# Minibinder design review: UPF0311 protein A2148_03545

The target is the bacterial UPF0311 protein A2148_03545: MKTHSERRQTVADLNAEFLFEVSVDLEEPQQMGATPHGDRRIYYVKGGTFEGPKLKGEVLPGGGDWLLLRPDGAGELDVRGTMRTDDGHLIYTYYRGIIHLPPEAFQRALQGETLDPSEYYFRTAPVYETASEKYGWLNRIVAVAVGRFAPNWVGYKVYAIL

Starting minibinder: MSKKLKKLKKEFLKEAQKIIDKYYKENPDPNTSKARKKLAKKFVKLMKKYGLKQSVEKAHQLIFLADFYGISLEELMEKVFNAQKN

In silico complex, binder last:
């Protein structure tokens, strides 16, 4: 298992700390197609892992993303899921987010170039809930994540706003 | 686009259509990673025949992206040709 260690970053009054990296395997999408609300797709979680300096464990099956691809080309994530630490604590997470692939990045992929995560926007704001005393600090933070995707897979680097 | 290039594009897209038609006929659940990887291999073989750059992994990613953004496989193959031969 690989960890992505990131240094604490500061932009003016904003300070962030890397929490953990997440790797999620997804079931095949359930595609509603173009509905009056947009292009709805549901990606159920098959499972996954997370690992960071303060906690690690697995992402449990049973969650999902009720993704909406909007007419303007942005995708709205709407996710709920459960994590379990390697020492047995359960953590509920839910979040919204935005994914957007600029036309230029897609054009480069069409030319045979690898689509680098830095070429698209994929950001979420996960919320955590747990009854764990040990990990209870998760209930009291604001977090953001930088996402990346591949077929039937999604990954995140998650940061706490300090 | 030259007259020679337009003819080449027409031939490429005709062959691509045959692959796409067979893909949907043979895969009742076409959105699986396994089905898409098999399609990517056939697309790469066709792309190489026409001097287009591609690997199976990149073609697999493109198929996923096309589906994600609602672009048909026919439109995807035309976009690939245009992006690499223009």
């Amino acid at each position: 298992m690989k960890t992505h260690s990131e240094r604490r970053q500061t932009v003016a009054d904003l300070n962030a700390e890397f929490l953990f990296e997440v790797s999620v395997d997804l079931e095949e999408p359930q595609q509603m197609g173009a509905t009056p609300h947009g292009d709805r797709r549901i990606y159920y979680v098959k499972g996954g892992t997370f690992e960071g300096p303060k906690l690690k464990g697995e992402v449990l099956p049973g969650g999902g993303d009720w993704l909406l691809l909007r007419p303007d080309g942005a995708g709205e994530l709407d996710v709920r899921g459960t994590m379990r630490t390697d020492d047995g604590h359960l953590i509920y997470t839910y979040y919204r987010g935005i994914i957007h692939l600029p036309p230029e990045a897609f054009q480069r992929a069409l030319q045979g170039e690898t689509l680098d995560p830095s070429e698209y926007y994929f950001r979420t704001a996960p919320v955590y809930e747990t009854a764990s005393e040990k990990y209870g600090w998760l209930n009291r933070i604001v977090a953001v994540a930088v996402g990346r995707f591949a077929p039937n897979w999604v990954g995140y680097k998650v940061y706490a706003i300090l | 686009m030259s007259k020679k290039l337009k003819k080449l594009k027409k031939e490429f897209l005709k062959e691509a259509q045959k692959i796409i038609d067979k893909y949907y006929k043979e895969n009742p659940d076409p959105n699986t990673s396994k089905a898409r990887k098999k399609l990517a291999k056939k697309f790469v073989k066709l792309m190489k025949k026409y001097g287009l750059k591609q690997s199976v992994e990149k073609a697999h990613q493109l198929i996923f992206l096309a589906d994600f953004y609602g672009i048909s496989l026919e439109e995807l193959m035309e976009k690939v040709f245009n992006a690499q031969k223009n």

All structures and binding outcomes here come from computation, not from experimental measurement.

## Around target Leu110 and Arg41

The first mutant, K79L, replaces a lysine in binder helix 4 that rests against target Leu110. It scores about level with its parent, the starting design, and is not kept. Leucine makes the same contact, while binder Ala83 loses touch with target Gln111. The lysine's hydrocarbon stem may already cover Leu110 as well as leucine can.

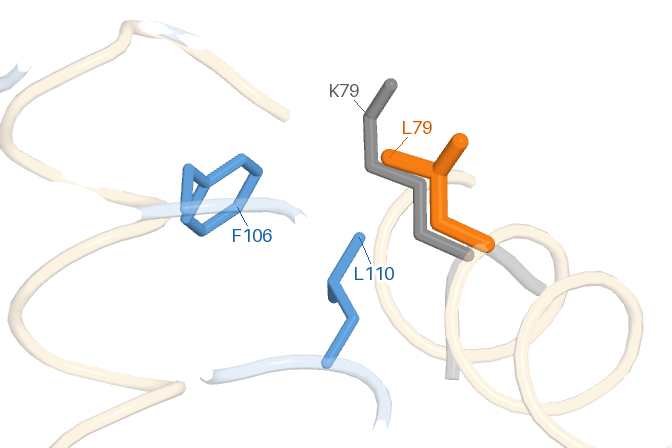
K79L beside target Phe106 and Leu110, with the old side chain gray, the new one orange and target residues blue. Here and below, any dashes link polar atoms that lie close in one sampled model; the description keeps to bonds found in a majority of the models.

Q54L and K58R together change a loop glutamine that grazes target Leu110 and Gly112, and a helix 3 lysine that hydrogen-bonds to the target's Gly112 backbone and lies against its Thr114. The mutant ranks far lower than the parent and is dropped. No reliable complex is predicted, so neither substitution can be singled out.

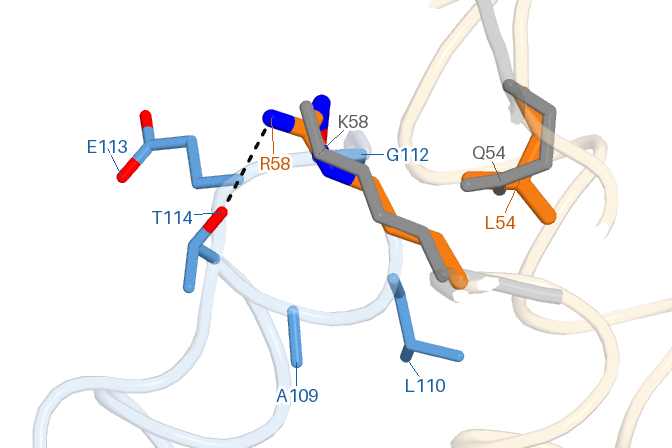
Q54L and K58R near target Leu110, Gly112 and Thr114.

D67Q and F68I alter neighbors in helix 3. Binder Asp67 hydrogen-bonds to target Gln31 and forms a salt bridge and a backbone hydrogen bond with target Arg41, while binder Phe68 contacts target Leu69 and Ile99. The pair is predicted to impair binding severely, and the parent stays. The binder can no longer be placed with confidence, perhaps for lack of the negative charge, the aromatic ring or both.

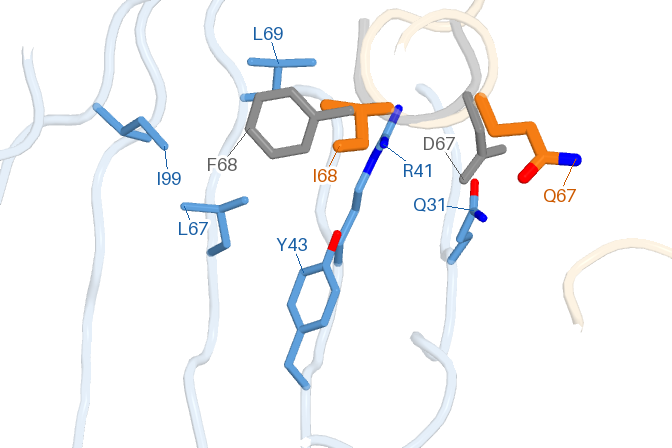
D67Q and F68I with target Gln31, Arg41, Leu69 and Ile99.

A83D puts aspartate where a helix 4 alanine nestles against target Leu110 and Gln111. It is computed to be unfavorable and is set aside. There is no dependable pose to inspect, but a carboxylate pressed against leucine would probably shed water without compensation.

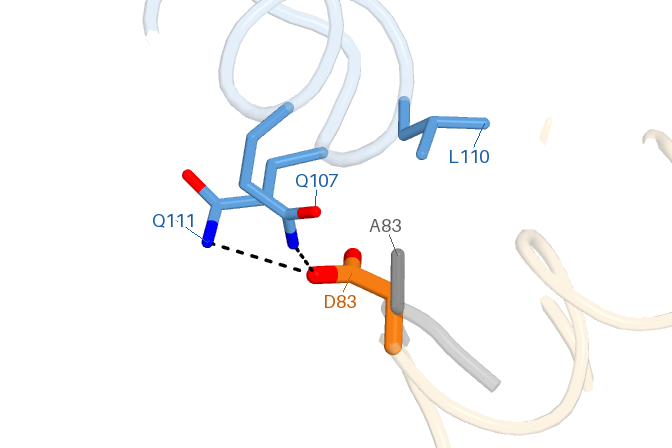
A83D beside target Gln107, Leu110 and Gln111.

## The target's helix end and Gly112 loop

K58Q changes only the lysine that bonds to the backbone of target Gly112 and leans on target Thr114. This mutant scores above the parent and takes its place. Binder Gln58 keeps the backbone bond and adds a hydrogen bond to Thr114. Binder Gln54 now bonds to the backbone of target Ala109 and Leu110, although binder Phe68 leaves target Ile99. A neutral amide, able to donate and accept hydrogen bonds, seems well suited to this polar loop.

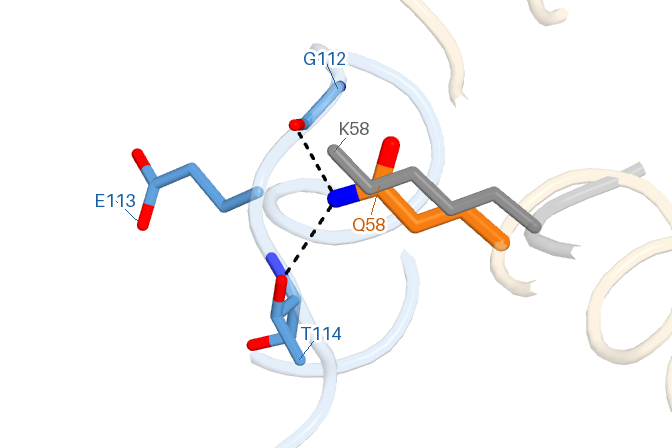
K58Q with target Gly112, Glu113 and Thr114.

Q54M exchanges the glutamine bonded to the backbone of target Ala109 and Leu110 for methionine. The ranking hardly moves, and the parent is retained. Methionine only brushes those residues and target Gly112, and binder Ala83 loses target Gln111. The glutamine's bonds apparently add little net benefit, possibly because water competes for them.

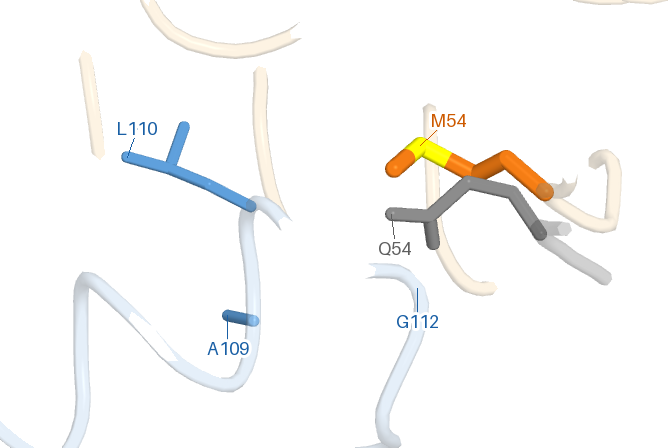
Q54M near target Ala109, Leu110 and Gly112.

## The hydrophobic face and its rim

F68M and K79M introduce methionine at separate sites. In the parent, Phe68 touches target Leu69 and bonds through its backbone to target Arg41, and Lys79 lies on target Leu110. The combination is computed to be neutral and is not adopted. The methionines preserve the respective leucine contacts, and binder Tyr69 reaches target Gly73. A flexible nonpolar chain appears able to stand in for the ring at position 68.

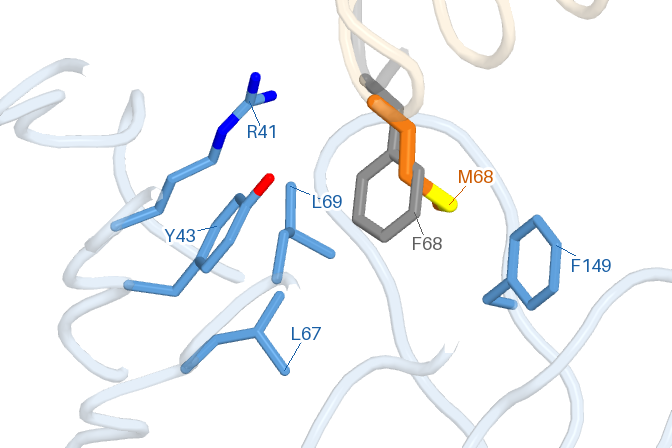
F68M with target Arg41, Tyr43, Leu67 and Leu69.

V80I enlarges a helix 4 valine that only skims target Leu110. The score is essentially unchanged, so valine stays. Isoleucine remains just as peripheral, which may explain the indifference, even though binder Leu62 picks up target Phe106.

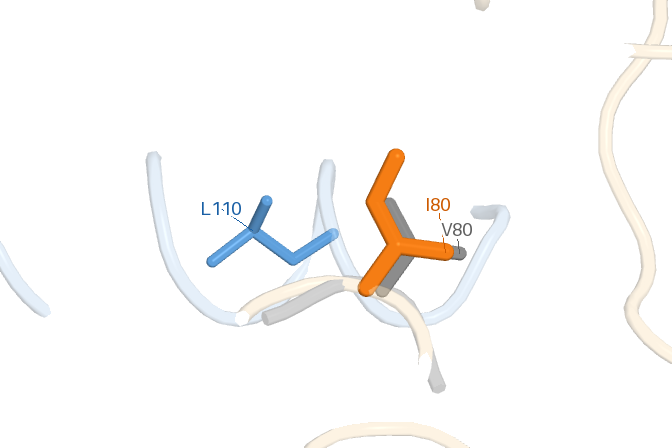
V80I beside target Leu110.

Y69R replaces a helix 3 tyrosine lying against target Leu101. The mutant ranks alongside the parent and is not carried forward. Arginine hydrogen-bonds to the Leu101 backbone and contacts target Phe106, while binder Phe68 regains target Ile99 but loses its backbone bond to target Arg41. These gains and losses plausibly cancel.

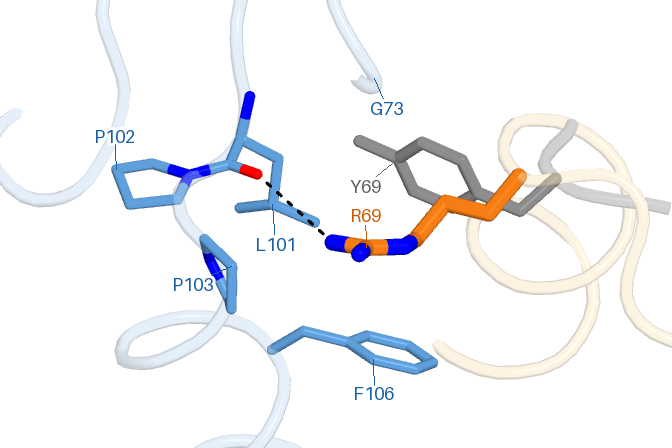
Y69R near target Gly73, Leu101 and Phe106.

F64A removes a helix 3 ring that covers target Phe149 and Pro151. The result is inferior by the score and is discarded. Alanine makes no consistent target contact, and a new one between binder Leu62 and target Phe106 does not make up the difference. The likely cost is leaving the aromatic and proline surfaces uncovered.

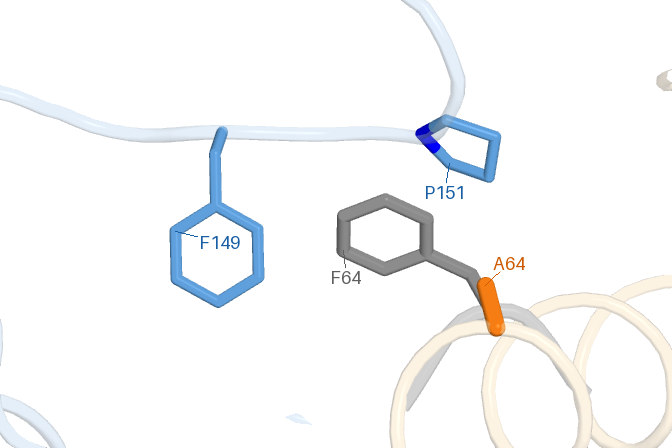
F64A opposite target Phe149 and Pro151.

N31H and Q84K change a loop asparagine in marginal contact with target Glu28, and a helix 4 glutamine that bonds to the target's Leu110 backbone and touches its Gln111. This mutant scores below the parent, which stands. Binder His31 and Lys84 make only glancing contacts. Binder Gln54 loses its bonds to the target backbone, and binder Gln58 its bond to target Thr114. Meanwhile binder Phe68 gains target Leu101, and binder Tyr69 gains target Phe106 and a bond to the target's Pro102 backbone. A loosened polar network around the target's helix end may be responsible, but neither substitution is tested alone.

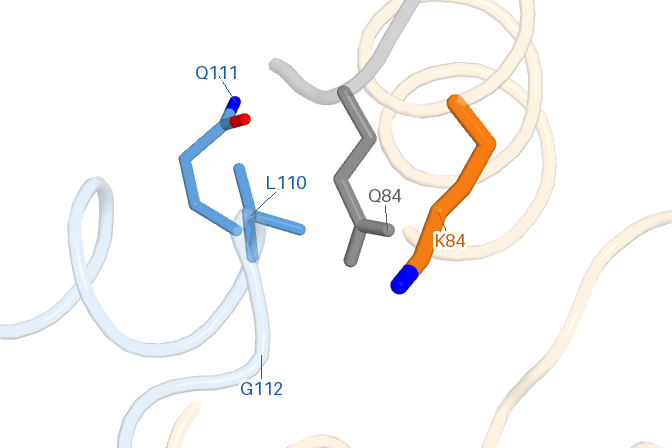
Q84K with target Leu110, Gln111 and Gly112.

F68D substitutes aspartate for the phenylalanine that sits on target Leu69 and bonds through its backbone to target Arg41. It is computed to be strongly unfavorable and is rejected. No trustworthy pose emerges. Since methionine is tolerated here, the probable trouble is a short, charged group at a site that needs nonpolar bulk, despite the nearby arginine.

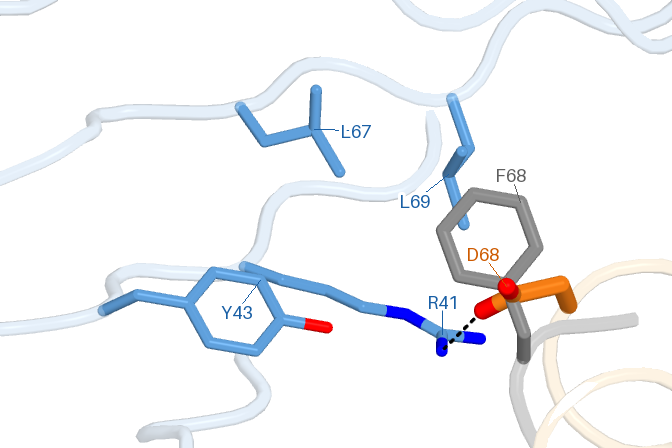
F68D among target Arg41, Tyr43, Leu67 and Leu69.

Q61V and K79M replace a helix 3 glutamine touching target Leu115 and the lysine on target Leu110. The pair is predicted to improve binding greatly, and this mutant becomes the parent. Binder Val61 meets target Pro151 instead, binder Met79 spans target Phe106 and Leu110, and binder Tyr69 adds target Leu69. Broader hydrophobic burial is a reasonable explanation. K79M brings no gain when paired with F68M, which hints at a role for Val61, but no mutant isolates it.

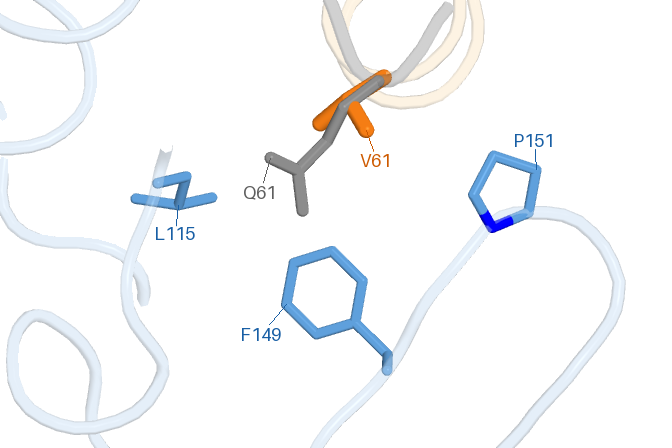
Q61V near target Leu115, Phe149 and Pro151.

F64Y and I71H add polar groups to the ring on target Phe149 and Pro151 and to a loop position on target Phe106. The mutant roughly ties with the parent and is not retained. Binder Tyr64 holds Pro151 and trades Phe149 for target Asn152, binder His71 still meets Phe106, and binder Thr32 loses target Glu28. Both sites seem to accept some polarity provided a ring supplies packing.

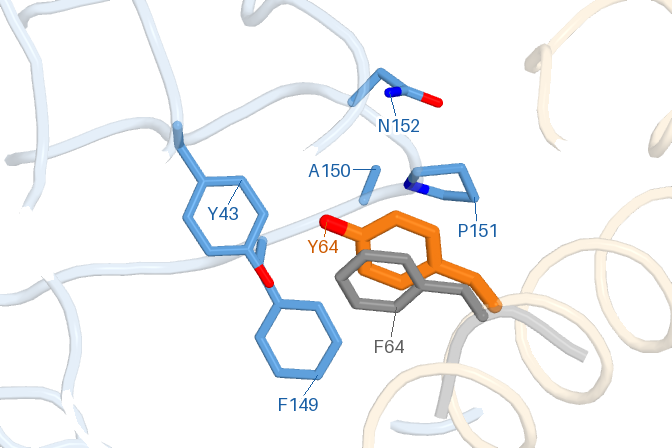
F64Y with target Phe149, Pro151 and Asn152.

L62K and L65V alter the middle of helix 3, where binder Leu62 contacts target Phe106, Ala109 and Leu110, and binder Leu65 contacts target Leu101, Phe106 and Phe149. The mutant scores far below the parent, so both leucines stay. The prediction yields no credible bound arrangement. Lysine could bury a charge and valine could leave a cavity, but their effects cannot be separated.

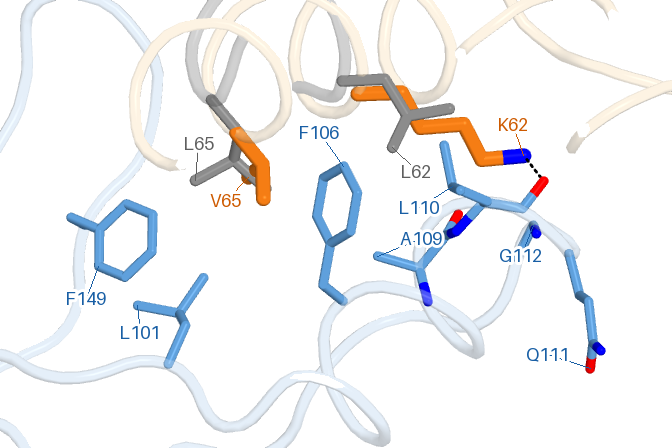
L62K and L65V facing target Leu101, Phe106, Leu110 and Phe149.

## The edge near target Glu28

N31Y places tyrosine at the binder loop asparagine that lightly touches target Glu28. It ranks lower than the parent and is not kept. Tyrosine merely grazes target Glu28 and Asn152, and these contacts do not explain the decline.

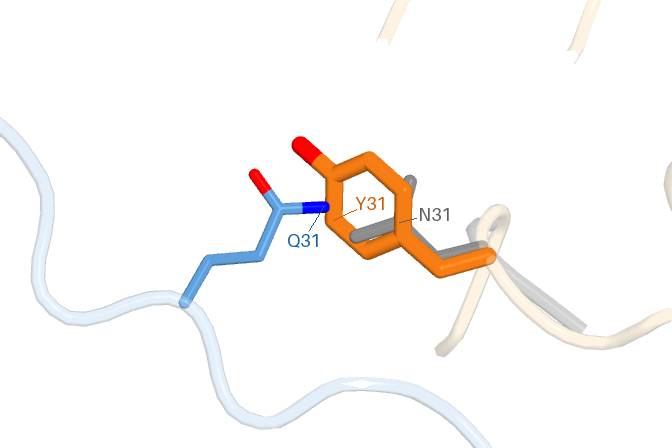
N31Y near target Gln31.

## The whole interface

The best design carries K58Q, Q61V and K79M, and is far superior to the starting design by the score.

Final sequence: MSKKLKKLKKEFLKEAQKIIDKYYKENPDPNTSKARKKLAKKFVKLMKKYGLKQSVEQAHVLIFLADFYGISLEELMEMVFNAQKN

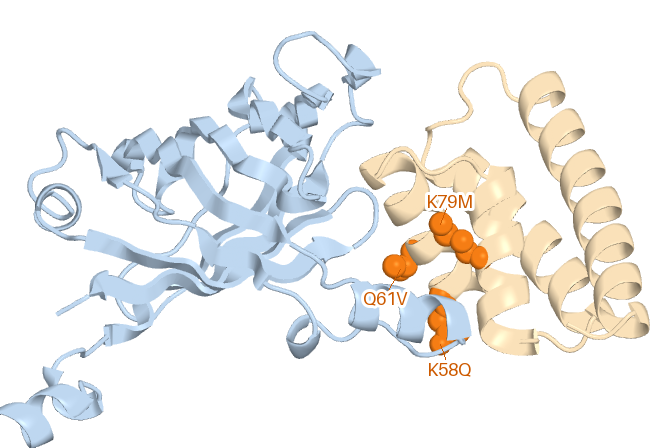
The final complex, with the target pale blue, the binder pale orange and the side chains changed by K58Q, Q61V and K79M as orange spheres.

The predictions favor a broad nonpolar face on binder helix 3. Leucines at 62 and 65 cover the target patch around Phe106, an aromatic ring at 64 lies on target Pro151, and phenylalanine or methionine at 68 covers target Leu69. Binder Val61 and Met79, favored as a pair, extend this face over target Pro151, Phe106 and Leu110.

At the rim, the modelled complex favors hydrogen-bonding side chains, most clearly glutamine at 58 for target Gly112 and Thr114. It also retains binder Gln84 on the target's Leu110 backbone and binder Asp67 on target Gln31, though both are changed only in paired substitutions. Binder positions 54, 69, 71 and 80 tolerate some variation.

The predictions argue against aspartate at binder positions 68 and 83, alanine at 64 and tyrosine at 31. They also disfavor the pairs Q54L with K58R, D67Q with F68I, N31H with Q84K, and L62K with L65V.